The starting design is an 82-residue minibinder that lays two helices against a phosphoserine phosphatase from Alphaproteobacteria.

Target: MKYVLTLAVNSEFANLDTAAVAVATDALAEAGADVGAFDWLADQIACDILFDGLEPTRAATLIRNQLTETDVFAQSLAGRRKSLLLADMDATIVTCETLDELAEFAGKKKEIAEITTQAMNGAIAFDESLRQRVAMLAGLSIDNLEKTLVKMELTPGARTLVQTMRENGAFTVLVSGGFKFFTTHIRKQVGFHEDVSNNFEIEDGKLTGQVGSTIIDKDGKLATLKRFTEEKNISLEDAVTVGDGANDLPMLQAAGLGMAFHAKPVVAANARFQIKYGDLTSVLYAQGYKRNEFVS

Starting binder: GLEKRLKARRKELRELEDDLEFHEKLYEEAREEARRTAGTASEEEKREQQENIENLEGVILYIESEIAETRKTIAQILRAMQ

This is the structural model for those sequences.
């Protein structure tokens, strides 16, 4: 069998029962696929079904249309477990948009959140949006940055994803169009090997409202992916990338396993893989990790 | 349970409906801009504008499909609750 279909649910809301598995195997067979071995990755949460004779993208679409509240991934079985992780921070590894939360201390959360929404949906250029948002934050203190850090929460499964991949020999990178003040903290908290992001300009302990000349945007995220694959002497096919916004699309499309995570519609419509229901442990299931291999 | 699933799906439906309205507005704005600049835009600019409009159409169709699927799931949950 050349291909694997992975089904995963959010165990907080649903169970993956044998009836759902049967719907998937029957639908594959009806479409002309050769259906092979079945294996639980996590009992009633995630499973693998080996198959051949049907293009993986068409298989995933077919099965997704047959099931409810189920994430569906279809891909080549060979090389499935990845050696490099690049993950976006905001709305991916952490639950919030960090600049929106920082904006609360300036009384501008709604205004900045609107700009964030436009940028993440691709309606305005990321670098332009970043300059606008940071300009509105001029005068905020380092104390405001620290208070924002205290409020940040990890997305369910974030530590498990990173720690499990590290334990299995993968290199892990947190990449963000946001700022080192936040990404370095989250990197250490979660256990990423590296973080790549921007720097705030600070004068007399306060934000100047200016951003440096070089901004990590969608092209910078893709360049970061390519740099680490070169440094690790691996191909893009050996990388998994995870993100939710328009500035993640190039790195999602270039990686062997580019996963849109609860993503903006423009990202979800244009990514090969999406996690719509699950948490970040679905990135592990998509790679064939079993729950008993997870490291917390 | 069923009540937790229903709450989650109704929240998702509201978000999808907001997403649809947002993208329909972007789509209309992109069409108006293309019409407004038709006499002055370069051929490259016109091509980029058309590509953006087509991308927005695709996104809108995606959102509409997601709305339909979410409504179907809500109806199934409500029937199971009876």
């Amino acid at each position: 069998m050349k291909y694997v279909l992975t089904l995963a649910v959010n165990s907080e809301f649903a169970n993956l029962d044998t009836a759902a598995v049967a719907v998937a195997t029957d639908a594959l067979a009806e479409a002309g696929a050769d259906v092979g071995a079945f294996d639980w990755l996590a009992d009633q949460i995630a499973c693998d079904i080996l198959f051949d004779g049907l293009e993986p993208t068409r298989a995933a679409t077919l099965i997704r249309n047959q099931l409810t509240e189920t994430d569906v991934f279809a891909q080549s079985l060979a090389g499935r477990r990845k050696s490099l992780l690049l993950a976006d921070m905001d709305a991916t590894i952490v639950t919030c948009e960090t600049l929106d939360e920082l904006a609360e201390f300036a009384g501008k959360k709604k205004e900045i959140a609107e700009i964030t929404t436009q940028a993440m949906n691709g309606a305005i250029a990321f670098d332009e949006s970043l300059r606008q948002r940071v300009a509105m934050l001029a005068g905020l203190s380092i104390d405001n940055l620290e208070k924002t850090l205290v409020k940040m929460e990890l997305t369910p499964g974030a530590r498990t994803l990173v720690q499990t991949m590290r334990e299995n020999g993968a290199f892990t990178v947190l990449v963000s169009g946001g700022f080192k003040f936040f990404t370095t903290h989250i990197r250490k908290q979660v256990g990423f090997h590296e973080d790549v992001s921007n720097n705030f300009e600070i004068e007399d302990g306060k934000l100047t409202g200016q951003v440096g000349s070089t901004i990590i945007d969608k092209d910078g995220k893709l360049a970061t992916l390519k740099r680490f694959t070169e440094e690790k002497n691996i191909s893009l096919e050996d990388a998994v990338t995870v993100g939710d916004g328009a500035n993640d699309l190039p790195m999602l499309q270039a990686a062997g396993l580019g996963m849109a995570f609860h993503a903006k519609p423009v990202v979800a419509a244009n990514a090969r893989f999406q996690i719509k229901y699950g948490d970040l442990t679905s990135v592990l299931y998509a790679q064939g990790y079993k729950r008993n291999e997870f490291v917390s | 349970g069923l009540e937790k699933r229903l709450k989650a799906r109704r929240k998702e439906l509201r978000e999808l409906e907001d997403d649809l309205e947002f993208h329909e507005k972007l789509y209309e704005e992109a069409r108006e801009e293309a019409r407004r600049t038709a006499g002055t835009a370069s051929e490259e600019e016109k091509r980029e504008q058309q590509e953006n409009i087509e991308n927005l159409e695709g996104v809108i169709l995606y959102i509409e499909s997601e709305i339909a699927e979410t409504r179907k799931t809500i109806a199934q949950i409500l029937r199971a609750m009876q």

Near the start of helix 1, binder K4, R5, A8 and R9 meet a loop surface formed by target E12, F13, E69 and Y277. Farther along, binder D19 and H23 join V59, Y62 and I63 of helix 2 around target P265. All structures and binding changes described here are computed, not measured. Each design mutates the template, meaning the best design so far, and mutations always refer to binder residues.

Design 1 is F22L/Y62F. F22 rests against target T117, Q118 and N121, while Y62 covers target P265, A268 and A269 and hydrogen-bonds to Q274. The pair leaves predicted affinity about the same, and the template stays. L22 reaches only N121, and F62 keeps the ring contacts without the hydrogen bond. New salt bridges, including binder E66 to target R64, may offset these losses.

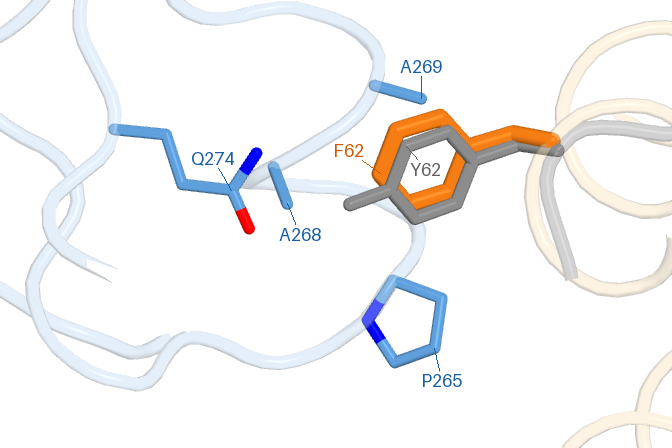
Y62F with target P265, A268, A269 and Q274, showing the old side chain in gray, the new in orange and target residues in blue. Throughout, dashed lines are the polar contacts of just the one model drawn; a bond that most other predictions lack is treated as absent in the text.

Design 2 is E66H/T73V, both in helix 2. E66 forms a salt bridge with target K276, and T73 lies against target E69. The predicted effect on binding is negative. H66 hydrogen-bonds to K276, and V73 contacts target T68 and E69. Giving up a charge pair is a plausible cost, although the two mutations are not separated.

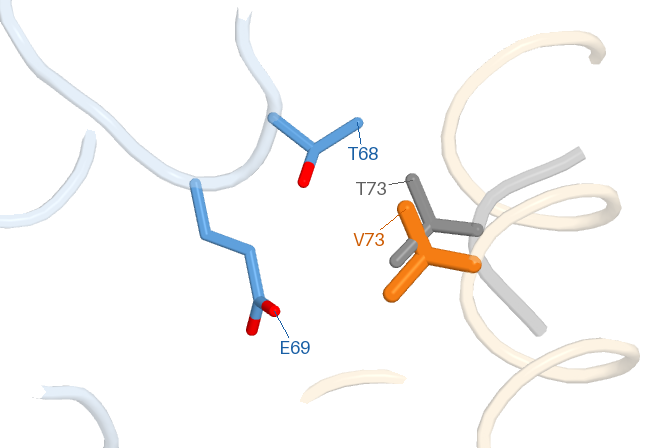
T73V with target T68 and E69.

Design 3 is R5Y/V59Y. R5 touches target F13 and pairs with target E69, while V59 sits against target P265 and V266. This variant is likely a far poorer binder than the template. It has no reliably predicted placement, so its contacts cannot be read. Loss of the charge at 5 or crowding at 59 could be responsible.

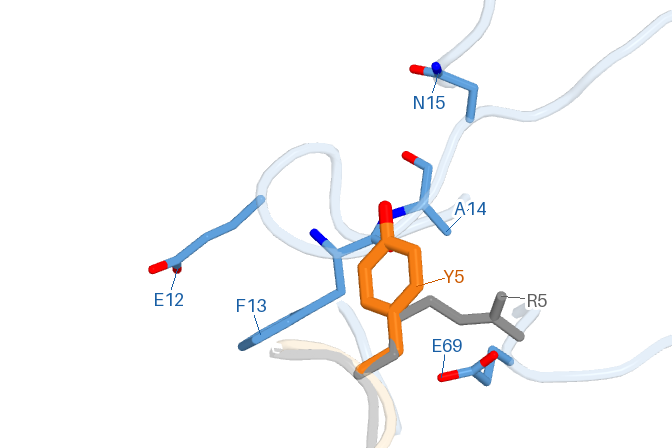
R5Y laid onto the template's pose, with target E12, F13, A14, N15 and E69.

Design 4 is H23Y, at a helix 1 residue that contacts only target P265. The prediction is improved binding, and this design becomes the template. Y23 hydrogen-bonds to target N121, including its backbone, and lies against N121, P265 and V266. Binder N55 also gains a hydrogen bond to target N270. Tyrosine probably suits the site because its ring covers nonpolar surface while its hydroxyl reaches a polar partner.

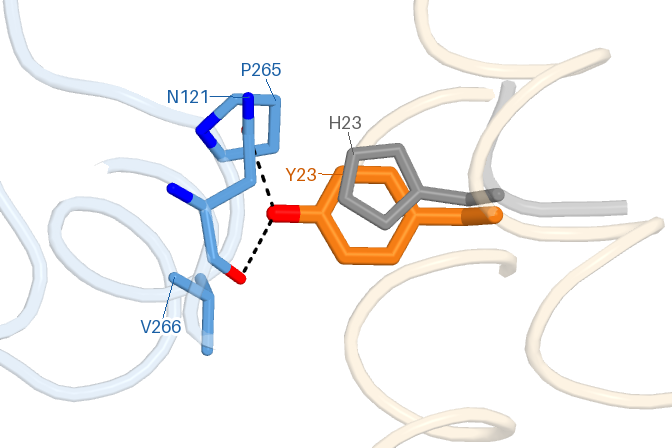
H23Y with target N121, P265 and V266.

Design 5 is E12D/E69H. Binder E12 forms a salt bridge with target K276, and binder E69 grazes target L67 and T68. Predicted binding surpasses that of the template, and both mutations are carried forward. D12 only brushes target Y277, but H69 hydrogen-bonds to the backbone of target L67. Binder E66 adds a salt bridge to target R64, and T73 reaches target T68. The backbone bond may help, since histidine can donate where glutamate cannot, but neither mutation is tested alone.

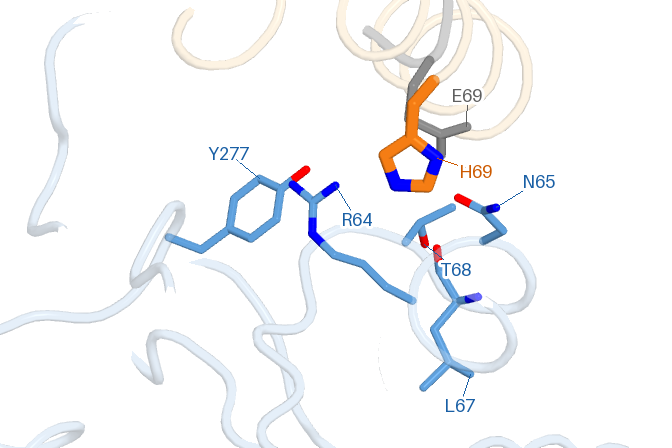
E69H with target R64, N65, L67, T68 and Y277.

Design 6 is L16A, at a helix 1 residue in marginal contact with target K276. Predicted affinity is essentially unchanged, and the template stays. A16 has no persistent contact with the target, suggesting that the leucine contributes little there.

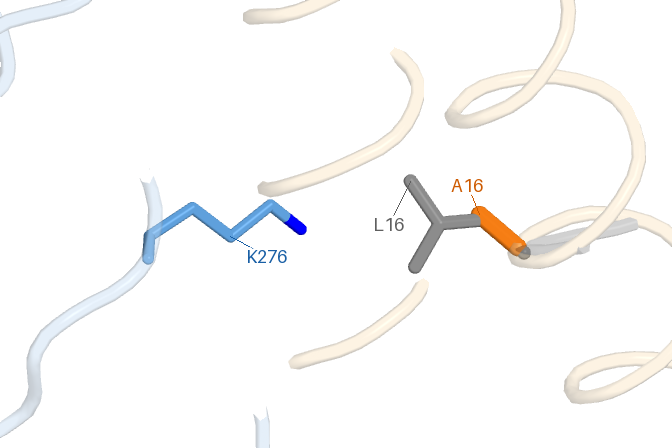
L16A with target K276.

Design 7 is D12N, which neutralizes the aspartate brushing target Y277. The binding outlook is likely neutral, and the mutation is not kept. N12 makes no lasting contact, so a negative charge here appears dispensable in this template.

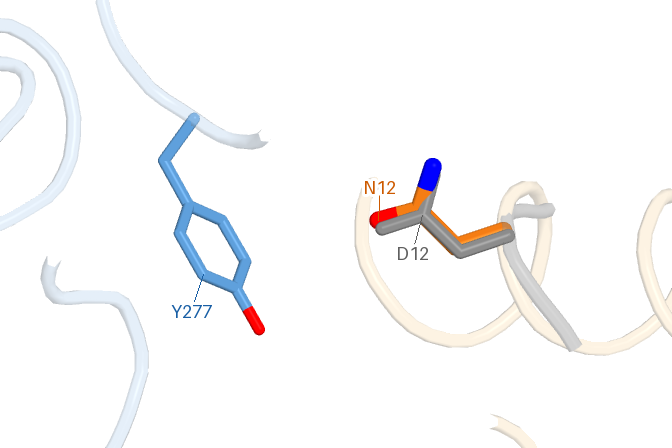
D12N with target Y277.

Design 8 is D12S/V59A. D12 lies at the edge of target Y277, and V59 rests on target P265 and V266. The variant is likely a poorer binder than the template. S12 has no stable contact, A59 still touches both partners, and the bond from binder N55 to target N270 disappears. Because position 12 tolerates asparagine, the likelier cause is a looser fit of alanine at 59.

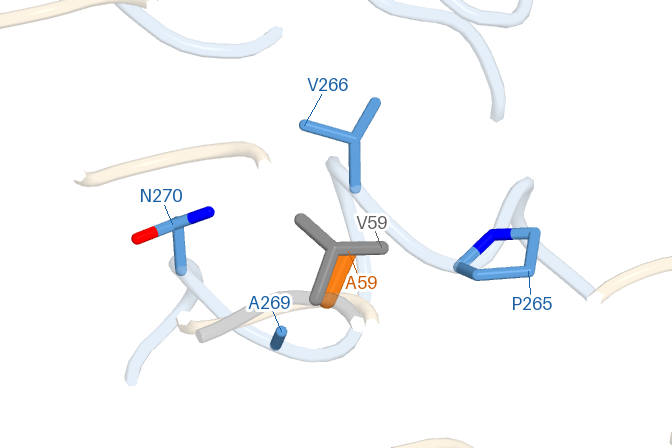
V59A with target P265, V266, A269 and N270.

Design 9 is R9E/F22L. R9 pairs with target E69 and lies against target Y277, while F22 now touches only target N121. Poorer binding is predicted. L22 keeps its contact, but E9 places a negative charge beside target E69, and binder A8 loses target F13. A new salt bridge from binder D12 to target K276 does not make up the difference. Repulsion is the probable cause, since F22L is tolerated in design 1.

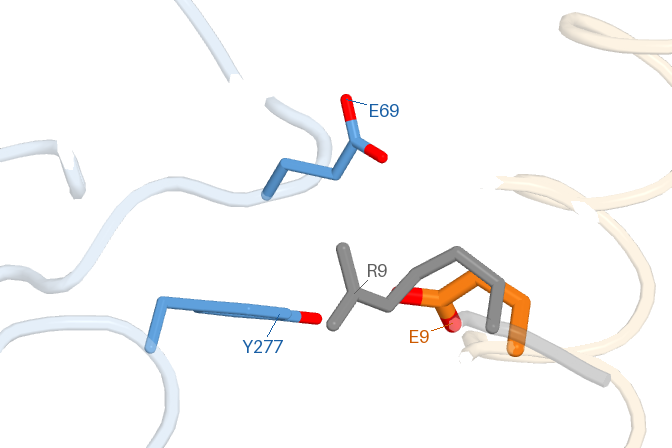
R9E with target E69 and Y277.

Design 10 is L16I, a branched replacement for the leucine grazing target K276. Modelled binding resembles that of the template, which is retained. I16 makes the same faint contact, consistent with a peripheral position.

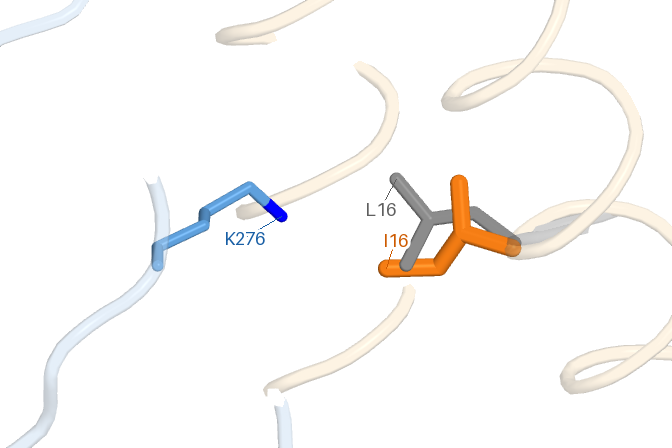
L16I with target K276.

Design 11 is H69Q/T73R. H69 bonds to the backbone of target L67, and T73 sits against target T68 and E69. The pair lowers predicted affinity sharply. Q69 loses the backbone bond and only skims target N65, while R73 gains a salt bridge to target E69. Binder A8, R9 and Y62 lose contact with target F13, Y277 and P265, respectively. These scattered losses suggest that the missing bond, the bulky arginine or both shift the whole binder.

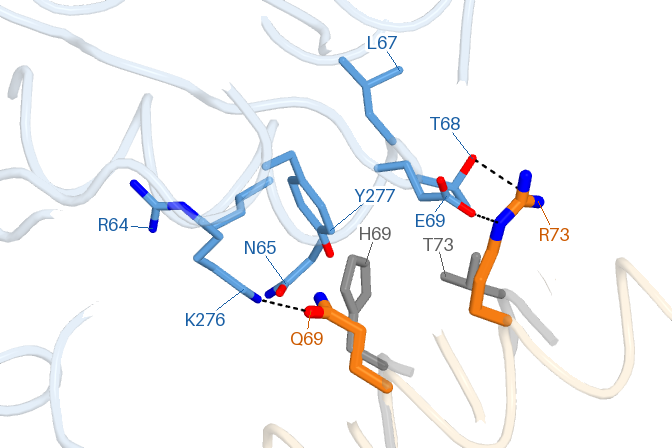
H69Q/T73R with target R64, N65, L67, T68, E69, K276 and Y277.

Design 12 is R5K/E66Q. R5 contacts target F13 and pairs with target E69, while E66 bridges target R64 and K276. The expected effect on binding is unfavorable. K5 and Q66 form none of these salt bridges and only graze F13 and K276, respectively. Binder K4, A8 and R9 also lose contacts. Lysine preserves the charge but may lack the reach and flat guanidinium group of arginine, and neutral glutamine cannot form an ion pair. Either could account for the decline.

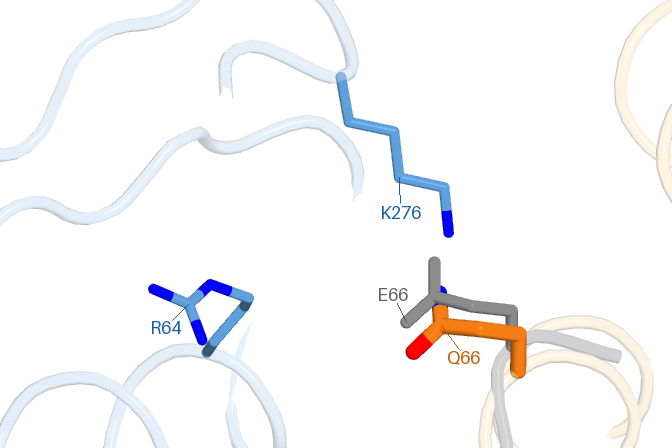
E66Q with target R64 and K276.

Design 13 is Y23M/E66Q. Y23 spans target N121, P265 and V266, and E66 pairs with target R64 and K276. This variant is predicted to bind less well than the template. M23 touches only N121, without hydrogen bonds, and Q66 has a hydrogen bond to K276 in place of the salt bridges. Both losses probably matter, but their shares are unresolved.

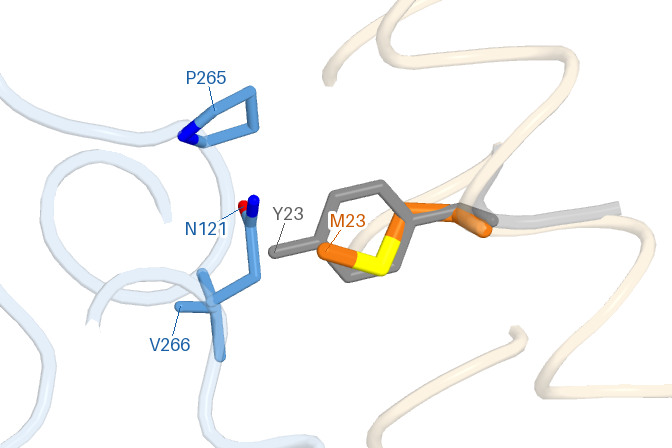
Y23M with target N121, P265 and V266.

Design 14 is F22S, which removes the ring lying against target N121. Binding is predicted to be largely unaffected, and the template stays. S22 makes no consistent contact, suggesting that the ring adds little when neighboring Y23 engages N121.

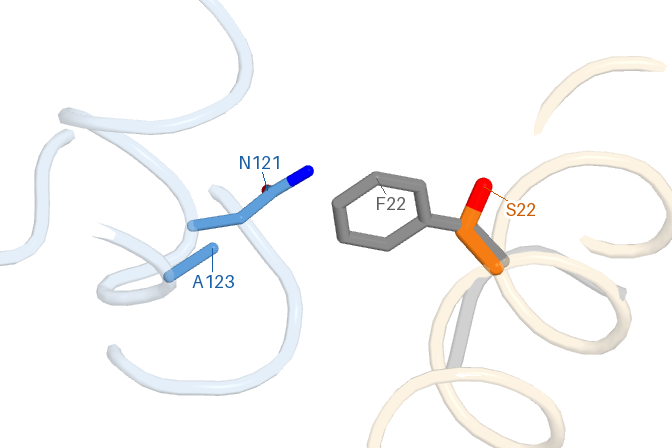
F22S with target N121 and A123.

Design 15 is I77F, at a residue late in helix 2 that barely reaches target E69. Computed binding is close to that of the template, and the mutation is not adopted. F77 presses against target E69 and binder H69 gains target N65, but binder K4 and A8 lose their contacts with the target's E12–F13 loop. The gains and losses may cancel.

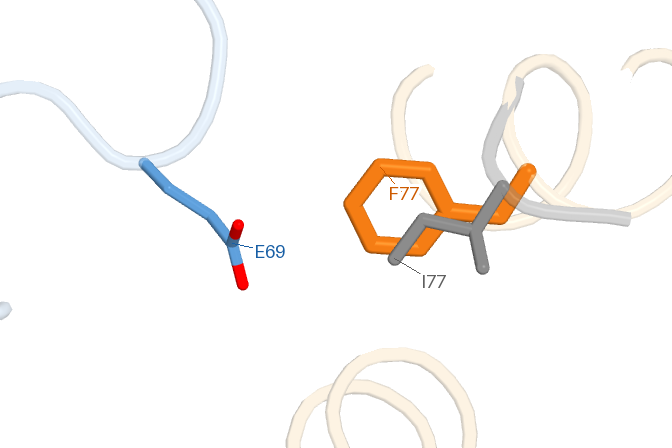
I77F with target E69.

Design 16 is F22L/L26I. F22 touches target N121, and L26 touches target A123. Predicted affinity again stays about level, leaving the template in place. L22 and I26 keep the same partners, so this edge of the interface seems to accept different hydrophobic shapes.

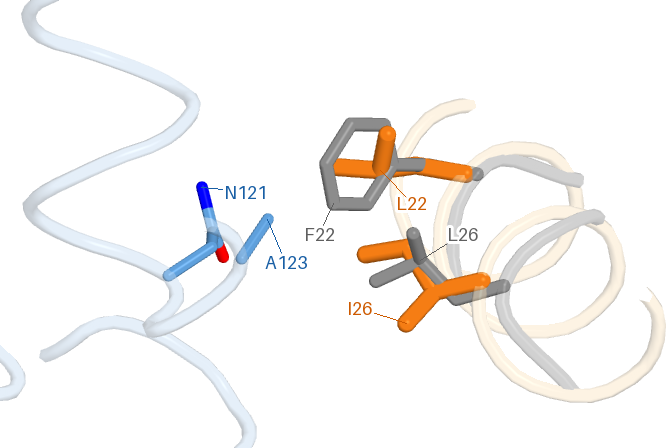
F22L/L26I with target N121 and A123.

The best design overall is design 5, which carries E12D/H23Y/E69H. It has a confidently modelled interface and is predicted to bind far better than the starting design.

Final binder: GLEKRLKARRKDLRELEDDLEFYEKLYEEAREEARRTAGTASEEEKREQQENIENLEGVILYIESEIAHTRKTIAQILRAMQ

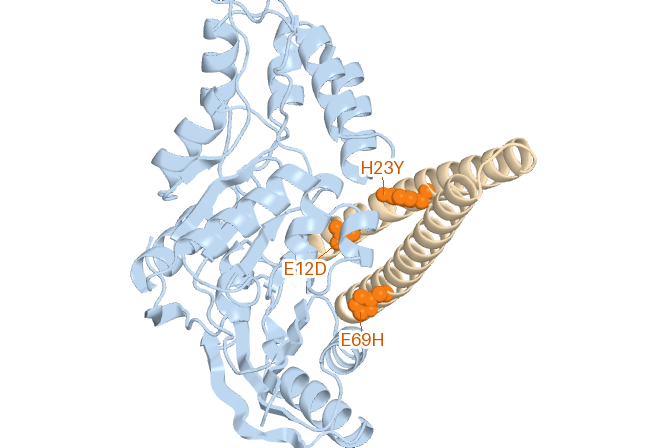
The final complex, with the target in pale blue, the binder in pale orange and side chains that differ from the start as orange spheres.

The predictions favor a binder that surrounds target P265 and V266 with well-fitted nonpolar groups. The clearest preference is for tyrosine at binder position 23, which also hydrogen-bonds to target N121. A medium-sized hydrophobe at 59, an aromatic ring at 62 and the unvaried I63 complete this patch. Around it, the favored charges complement the target: arginines at 5 and 9 face target E69, and glutamate at 66 sits between target R64 and K276. Histidine at 69, bonded to the target backbone, and threonine at 73 are favored along the target's L67–E69 loop.

Most of these preferences are inferred from paired mutations. With that limit, the predictions argue against an acid at 9, loss of the charge at 66, replacement of R5, a much smaller or larger residue at 59, and the H69Q/T73R combination. Binder positions 12, 16, 22, 26 and 77 accept at least some substitutions with little predicted change in binding.